# A nanobody against Immunity protein 51 from Agromyces

The starting design was a 125-residue nanobody (VHH) whose three binding loops, CDR1 to CDR3, lay against strands and loops of Immunity protein 51 from Agromyces. All structures and effects on binding here are computed estimates, untested by experiment.

Target sequence: MAVFDESANDSTSYPPCVLHDARGESGQVFLAFSETAYTTLGALGYPTDGHAMRSFVIAAREHAGLDGEPDNIVYEAEFDQCFLIIDDLAAADTTASVISRAFDDPSTLERIASAATEHSR

Starting nanobody: DVQLVESGGGLVNPGGSLRLSCAASGRISDTDAVGWFRQAPGKEREFVVAILLEYTFHDAVSLEGRFTISRDNAKNTVYLQINSLRPEDTAVYYCASARPKRGLSVRSRELYDYWGQGTLVTVSS

Computed backbone of the complex, before any changes:
């Protein structure tokens, strides 16, 4: 059961991101977001649904000079959350790092949220 | 290999409820996608709802809270609760599972490798 210990759930390395490491099974890493991610953006006036979070993540990657929608990331947006399925650890770490650093810098966070607002749902 | 067996279908009156079960042979991992699809007579098989880890995914347009998916890992079973049934919900309901794949959404029929035989839900009109 230690192998099944989904303590591969990592909520501390890249807050507010939550990483689920399934490489021992499907070969993928899953990236979700804590409630704090949504409420922090909401405090700036940014929508807090999953489609808005998808737009935010795309904009955050692009702000860092990355392709917002590369073929190794699948965005699964829902009414209340966004979930990413990522094919490799390096892409997962990079994406989580970019987002975590944005949340650490209020001016960067606001710039990215503003850029994401230009995206349709 | 995984084998999936749906049960719980039947004839119900409009406004009624049903709980469908999808029992799997072997263990379904939390990291596998498990979805429910349905196919009405003469129509394409369409996505209803899926679960992956603790996250659920719905068809955004039509399923506003009437369809709830849940998982019991101990029993290796996934459930679909259907409430407020309408005649247009009449269809064969299929359980499906897959590991996620590059470029394919959990909403995409093409993701799913394993399918059950289906269970018929008929809502009287």
């Amino acid at each position: 059961m230690a192998v099944f210990d989904e303590s591969a759930n990592d909520s501390t390395s890249y807050p507010p991101c939550v990483l689920h490491d399934a490489r021992g099974e499907s070969g993928q890493v899953f990236l979700a977001f804590s409630e704090t991610a949504y409420t922090t953006l909401g405090a700036l006036g940014y929508p807090t649904d999953g489609h808005a979070m998808r737009s935010f993540v795309i904009a955050a990657r692009e702000h860092a000079g990355l392709d917002g929608e590369p073929d190794n990331i699948v965005y699964e947006a829902e009414f209340d959350q966004c979930f990413l399925i990522i094919d490799d650890l390096a892409a997962a770490d990079t994406t989580a790092s970019v987002i975590s650093r944005a949340f650490d810098d209020p001016s960067t966070l606001e710039r990215i949220a503003s850029a994401a607002t230009e995206h349709s749902r | 290999d995984v084998q999936l067996v749906e049960s719980g279908g039947g004839l119900v009156n409009p406004g009624g409820s049903l709980r469908l079960s999808c029992a799997a042979s072997g263990r379904i991992s939390d990291t596998d996608a498990v979805g429910w699809f349905r196919q009405a007579p003469g129509k394409e098989r369409e996505f209803v709802v899926a679960i992956l880890l603790e996250y659920t995914f719905h068809d955004a347009v039509s399923l506003e809270g009437r369809f709830t998916i849940s998982r019991d890992n101990a029993k290796n079973t996934v459930y679909l609760q259907i409430n407020s049934l309408r005649p247009e919900d009449t269809a064969v309901y299929y359980c499906a599972s897959a590991r996620p794949k590059r470029g394919l959404s959990v909403r995409s029929r093409e993701l799913y490798d394993y399918w059950g035989q289906g269970t018929l839900v008929t809502v009287s009109s």

Numbering runs sequentially along each chain rather than by an antibody scheme. CDR1 lay beside target Ala22 and Glu25, CDR2 covered a hydrophobic patch around target Phe30 and Phe83, and CDR3 reached target Asp71, Glu76, Glu78 and Asp87. Each step made substitutions in the template, the best nanobody so far, and was compared with it.

## The three loops at the target surface

Step 1 introduced p.Asp30Arg in CDR1, where the aspartate had no steady target contact. What the prediction showed was looser binding, and the template stayed. Arg30 only grazed target Glu6 and Ser7, while binder Tyr55 gained packing on target His20. These contacts did not explain the loss.

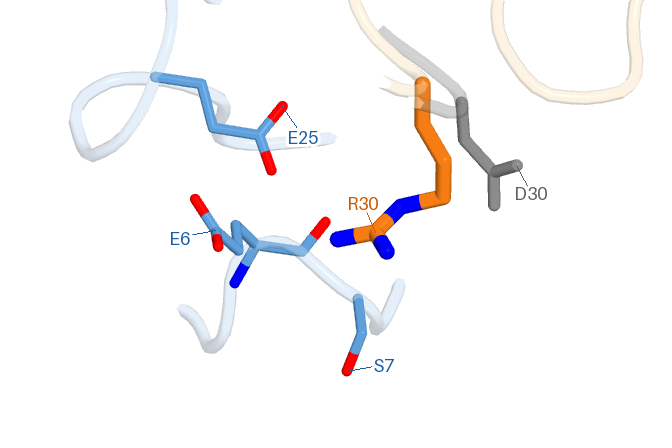
Close-up of p.Asp30Arg with target Glu6, Ser7 and Glu25, with the old side chain gray, the new one orange and target residues blue. Only one of the repeated predictions is pictured each time, with dashes for its possible hydrogen bonds; some don't hold up in repeat predictions, and the text doesn't count them.

Step 2 made p.Phe57Tyr in CDR2, where the phenylalanine packed on target Glu76 and Phe83. Edited this way, the nanobody was predicted to bind far less strongly, and the change was dropped. The complex could not be modelled reliably. The added hydroxyl may have been hard to accommodate against the target's strands.

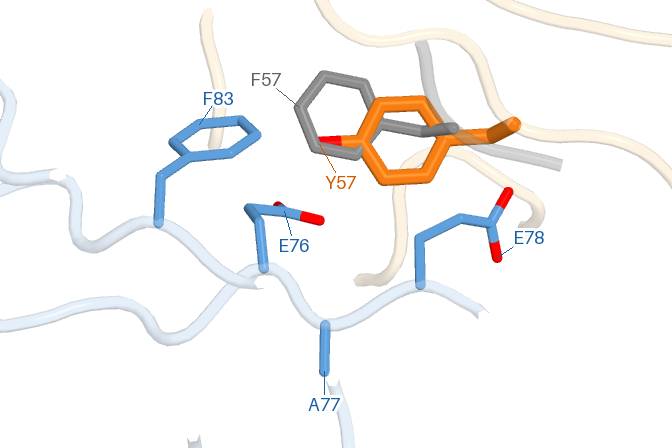
Close-up of p.Phe57Tyr with target Glu76, Glu78 and Phe83.

Step 3 scored p.Arg102Tyr in CDR3. The arginine formed salt bridges with target Asp71 and Asp87 and packed on target Asn72. Verdict: a large predicted loss, not kept. No dependable pose emerged, plausibly because a neutral ring could not replace a positive charge between two carboxylates.

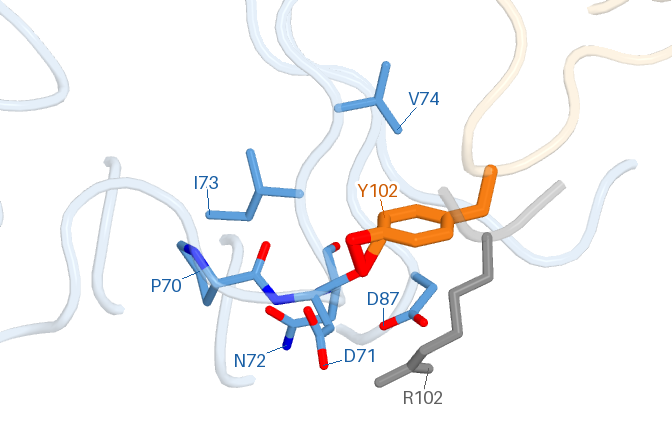
Close-up of p.Arg102Tyr with target Asp71, Asn72 and Asp87.

Step 4 combined p.Tyr55Leu with p.Phe57Tyr. Tyr55 lay on target Ala32, Gln81 and Phe83, and Phe57 on target Glu76 and Phe83. Modelling pointed to looser binding, so neither was retained. The placement was uncertain. Since p.Phe57Tyr had already fared poorly alone, the leucine's own effect remained unclear.

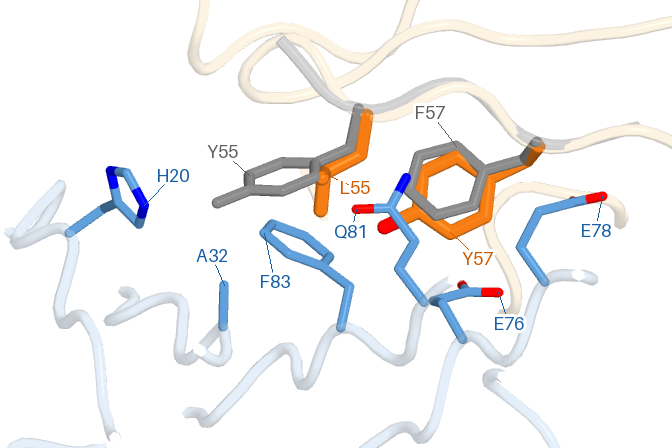
Close-up of p.Tyr55Leu and p.Phe57Tyr, laid onto the earlier pose, with target Ala32, Glu76, Gln81 and Phe83.

Step 5 paired p.Leu52Tyr with p.Arg99Trp. Leu52 sat against target Phe30, Phe83 and Ile85, while Arg99 rested on target Ser26. This variant was expected to bind much less strongly and was set aside. It had no trustworthy pose. Either bulky ring could have crowded the interface, but their effects were not separated.

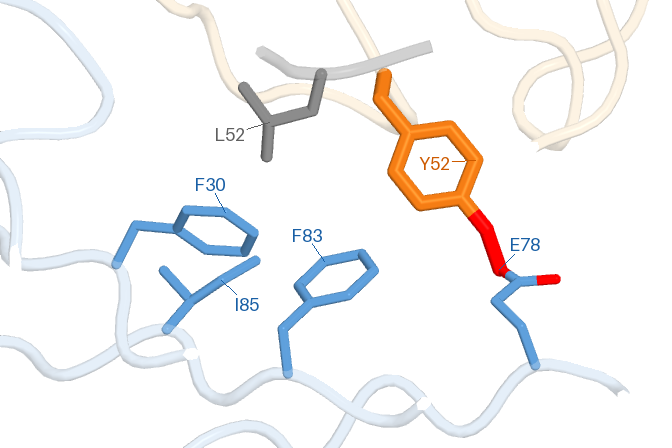
Close-up of p.Leu52Tyr with target Phe30, Phe83 and Ile85.

Step 6 scored p.His58Arg, at a CDR2 residue with a backbone hydrogen bond to target Glu78. Verdict: a predicted loss, leaving the template unchanged. The nanobody's position became uncertain. A backbone bond does not directly need histidine, so the contacts offered no clear reason, though a positive charge near a glutamate was evidently no guarantee of a gain.

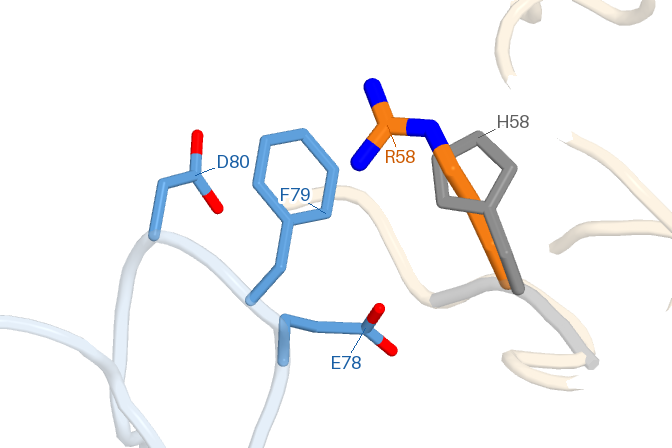
Close-up of p.His58Arg with target Glu78, Phe79 and Asp80.

## CDR3 and the target's acidic residues

Step 7 introduced p.Arg99Gln, replacing the side chain that leaned on target Ser26. Predicted binding held about steady, and the template stayed. Gln99 kept that packing and hydrogen-bonded to the backbone of target Glu25, while binder Tyr55 picked up target His20. The charge at position 99 seemed dispensable.

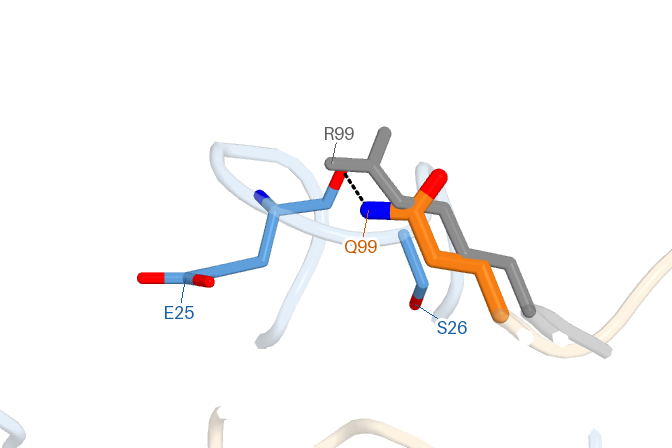
Close-up of p.Arg99Gln with target Glu25 and Ser26.

Step 8 made p.Arg107Lys. The arginine formed salt bridges with target Glu76 and Glu78 and a hydrogen bond to the backbone of target Ala77. With lysine, the nanobody was predicted to bind more strongly, and this became the template. Lys107 kept only the bridge to target Glu78. The smaller charged group may have fitted more easily, although the contacts alone did not explain the gain.

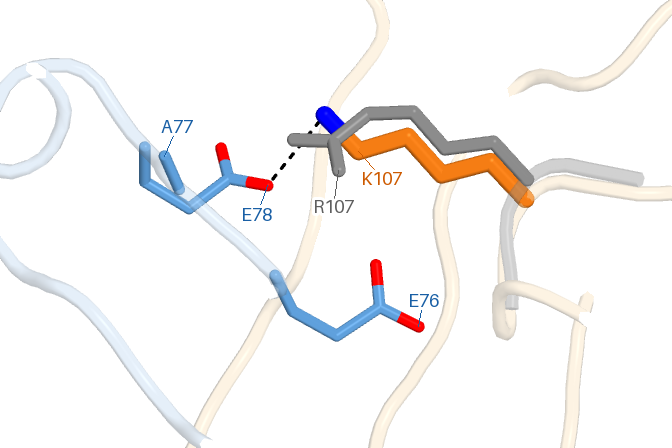
Close-up of p.Arg107Lys with target Glu76, Ala77 and Glu78.

Step 9 scored p.Phe57Gln with p.Arg102Tyr. In this template, Phe57 packed on target Glu76, Glu78 and Phe83, and Arg102 bridged target Asp71 and Asp87. Verdict: a large predicted loss, and both were discarded. No reliable arrangement was found. The tyrosine had been damaging alone, so the glutamine could not be judged separately.

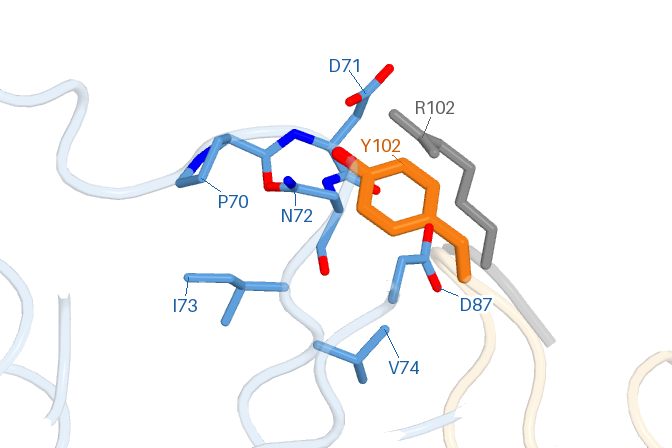
Close-up of p.Arg102Tyr, laid onto the earlier pose, with target Asp71, Asn72 and Asp87.

Step 10 introduced p.Lys107Asn at the salt bridge to target Glu78. The model indicated far looser binding, so lysine stayed. The variant could not be placed with confidence. Asparagine is short and neutral, whereas both lysine and arginine had reached the glutamate, suggesting that this position needed a long, positive side chain.

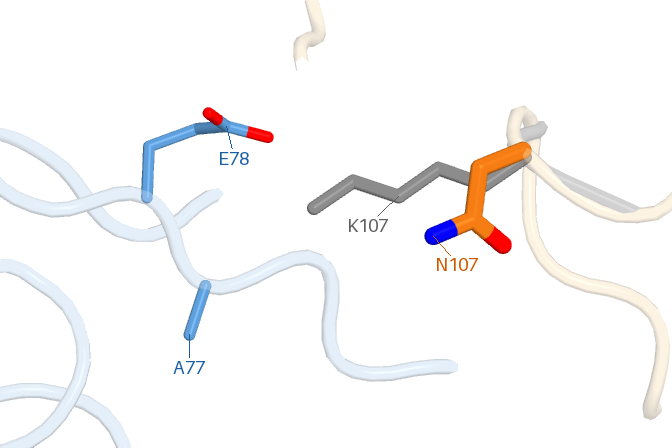
Close-up of p.Lys107Asn, laid onto the earlier pose, with target Ala77 and Glu78.

## Around target Glu25 and Phe30

Step 11 combined p.Ser29Ala with p.Leu52Ile. Ser29 now only brushed target Glu25, and Leu52 packed on target Phe30 and Phe83. So edited, the nanobody was expected to bind more strongly, and both substitutions entered the template. Ala29 packed on target Glu25, and Ile52 kept both aromatic partners. Binder Arg27 gained a salt bridge to target Glu25, while binder Leu53 lost target Phe83. A closer CDR1 fit or the branched isoleucine could have helped, but neither substitution was isolated.

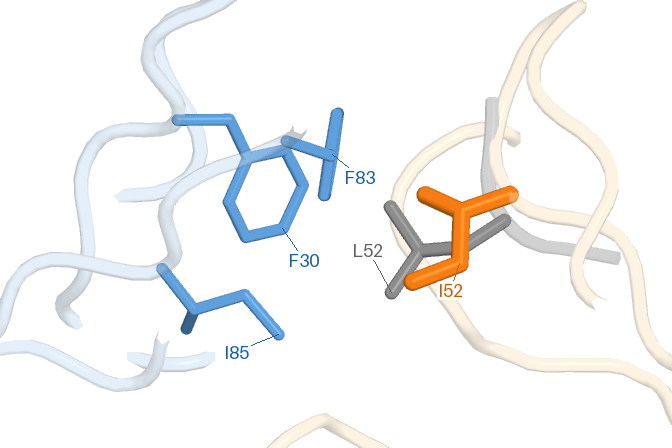
Close-up of p.Leu52Ile with target Phe30, Phe83 and Ile85.

Step 12 scored p.Pro100Leu in CDR3, where proline packed on target Phe30 and Ile85. Verdict: a large predicted loss, not carried forward. Leu100 retained only target Ile85, and the pose shifted. CDR1 traded contacts with target Glu25 and Ala22 for others with target Arg23 and Phe4. Proline's compact, rigid ring had probably helped hold the loop in place.

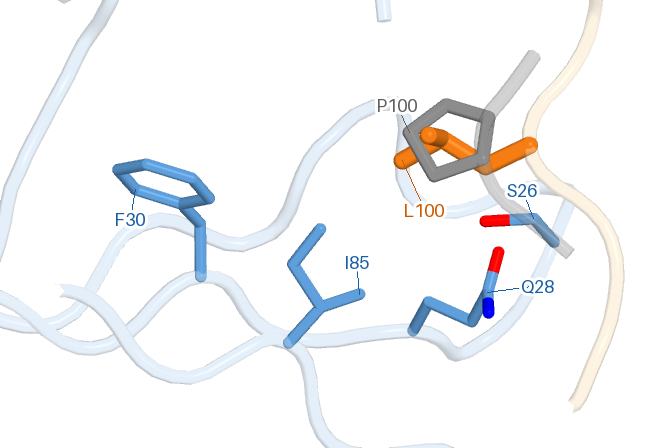
Close-up of p.Pro100Leu with target Ser26, Gln28, Phe30 and Ile85.

Step 13 introduced p.Arg99Gly. Here the arginine packed on target Glu25 and Ser26, with a salt bridge and a hydrogen bond to the former. Computed binding was about steady, and the template was retained. Gly99 made no lasting contact, binder Arg27 and Ala29 left target Glu25, and binder Pro100 left target Phe30. Binder Arg102 gained a hydrogen bond to the backbone of target Ser26. As with glutamine, the arginine's contacts appeared to add little overall.

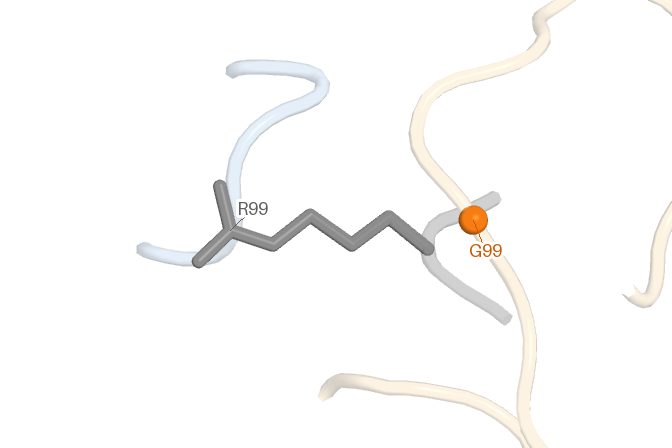
Close-up of p.Arg99Gly, with the old binder laid onto the new pose and no target residue near enough to be drawn.

Step 14 paired p.Thr31Pro with p.Arg99Gly. Thr31 packed on target Ala22 and Phe30, and Arg99 engaged target Glu25 and Ser26. The pair was predicted to bind far less strongly and was dropped. Pro31 touched only target Ala22, and Gly99 had no steady partner. Binder Tyr55 and Thr56 lost target Gln81, and binder Pro100 lost target Phe30. Because the glycine alone had been neutral, the proline was the likely cause, perhaps by constraining the CDR1 backbone.

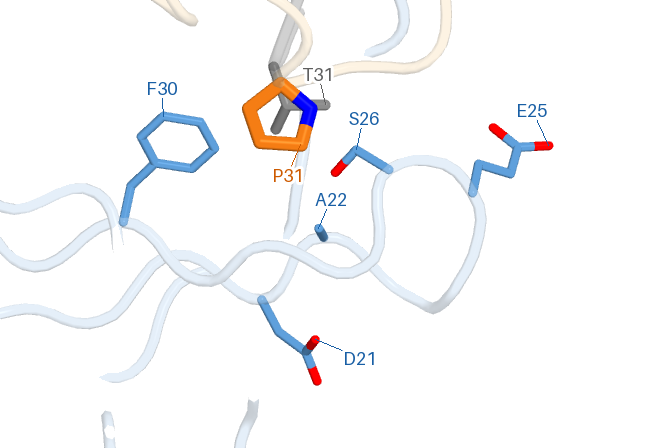
Close-up of p.Thr31Pro with target Ala22, Glu25 and Phe30.

## The target's strands and the interface rim

Step 15 scored p.Gly103Leu in CDR3, where glycine made only glancing contact with target Val74. Verdict: a large predicted gain, and a new template. Leu103 packed on target Asn72, Val74 and Ile85, probably covering hydrophobic surface that glycine had left open. The pose shifted: binder Thr31 hydrogen-bonded to the backbone of target Ala22, and binder Pro100 gained contacts with target Ala22 and Ser26. Links from binder Arg27, Ala29 and Arg99 to target Glu25 were lost.

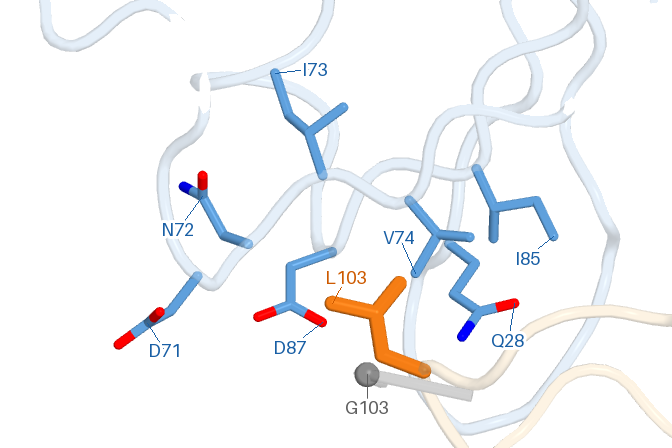
Close-up of p.Gly103Leu, with the old binder laid onto the new pose, showing target Asn72, Val74 and Ile85.

Step 16 introduced p.Thr56Ser with p.Ser105Gln. Thr56 made a backbone hydrogen bond to target Gln81, and Ser105 hydrogen-bonded to target Glu76. The prediction was far looser binding, and neither was kept. Ser56 preserved its bond, but Gln105 merely skimmed target Val74 and Glu76. Binder Leu103 lost target Ile85 and binder Pro100 lost target Ser26, despite new contacts from binder Asp30 and Lys101. The longer glutamine may have displaced CDR3, though it was not tried alone.

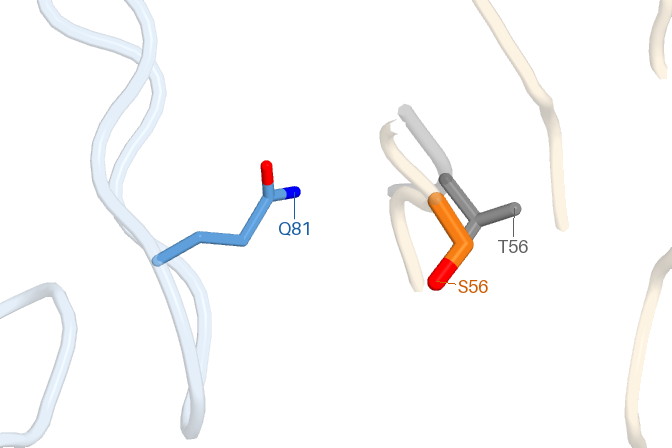
Close-up of p.Thr56Ser with target Gln81.

Step 17 made p.Asp30Glu, where the aspartate now lightly touched target Arg23. The edited nanobody was expected to bind about as strongly, and the template stayed. Glu30 found no steady partner. Keeping the negative charge at this peripheral position seemed harmless, unlike the earlier reversal to arginine.

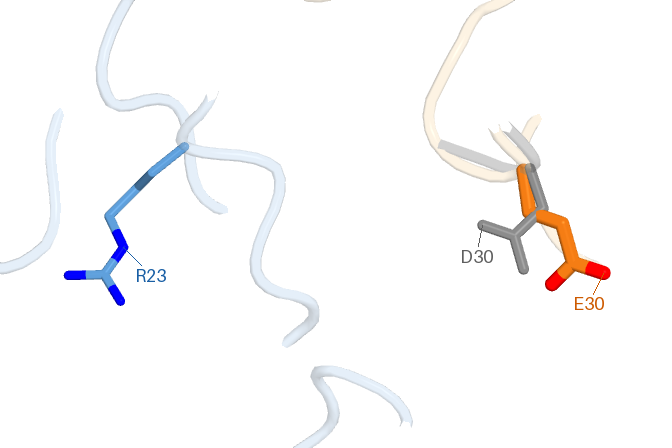
Close-up of p.Asp30Glu with target Arg23.

Step 18 scored p.Tyr55Val with p.Leu104Gly. Tyr55 hydrogen-bonded to target His20 and packed on target His20, Ala32, Gln81 and Phe83, while Leu104 just reached target Val74, Glu76 and Ile85. Verdict: a large predicted loss, with neither retained. No convincing pose remained. Valine probably could not span the tyrosine's footprint, and glycine may have loosened CDR3, but the two could not be told apart.

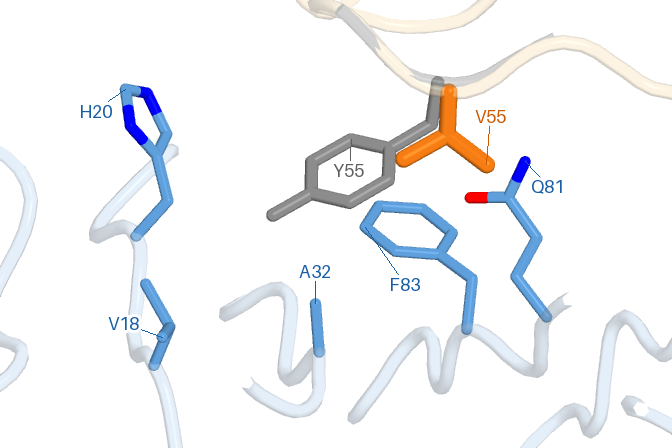
Close-up of p.Tyr55Val with target His20, Ala32, Gln81 and Phe83.

## The interface as a whole

The best design was the template from step 15, carrying p.Ser29Ala, p.Leu52Ile, p.Gly103Leu and p.Arg107Lys. It had a confidently modelled interface and was predicted to bind far better than the start.

Final nanobody: DVQLVESGGGLVNPGGSLRLSCAASGRIADTDAVGWFRQAPGKEREFVVAIILEYTFHDAVSLEGRFTISRDNAKNTVYLQINSLRPEDTAVYYCASARPKRLLSVKSRELYDYWGQGTLVTVSS

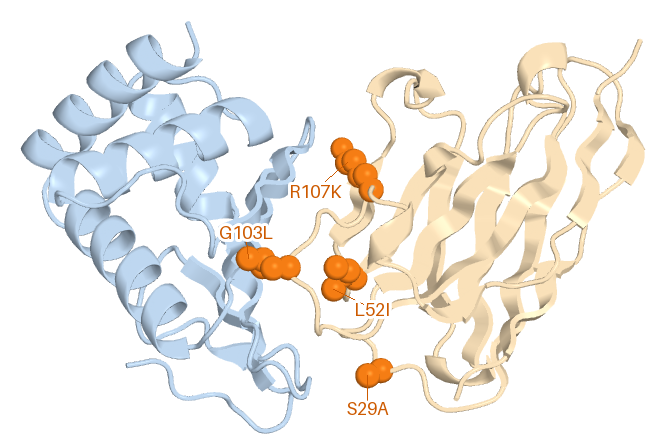
The final complex, with the target pale blue, the binder pale orange and side chains differing from the start shown as orange spheres.

The predictions favored hydrophobic cover for the target's strands. Binder Ile52 lay on target Phe30 and Phe83, the rings of binder Tyr55 and Phe57 flanked target Phe83, and binder Leu103, the largest single gain, covered target Val74 and Ile85. Binder Thr31 and Pro100 held the target loop around Ala22.

On the polar side, they favored lysine at binder position 107 facing target Glu78, and probably a small hydrogen-bonding residue at 105 facing target Glu76. Backbone bonds from binder positions 56, 58 and 106 tied down the same region. Arginine was preferred to tyrosine at 102, although its salt bridges gave way to a backbone bond with target Gln28 in the final model. Position 99 tolerated glutamine or glycine, and position 30 either acidic residue.

The predictions argued against tyrosine at 57, arginine at 30 or 58, leucine at 100, asparagine at 107 and probably proline at 31. Less certainly, since these came only in pairs, they also discouraged a bulky ring at 52 or a smaller side chain at 55.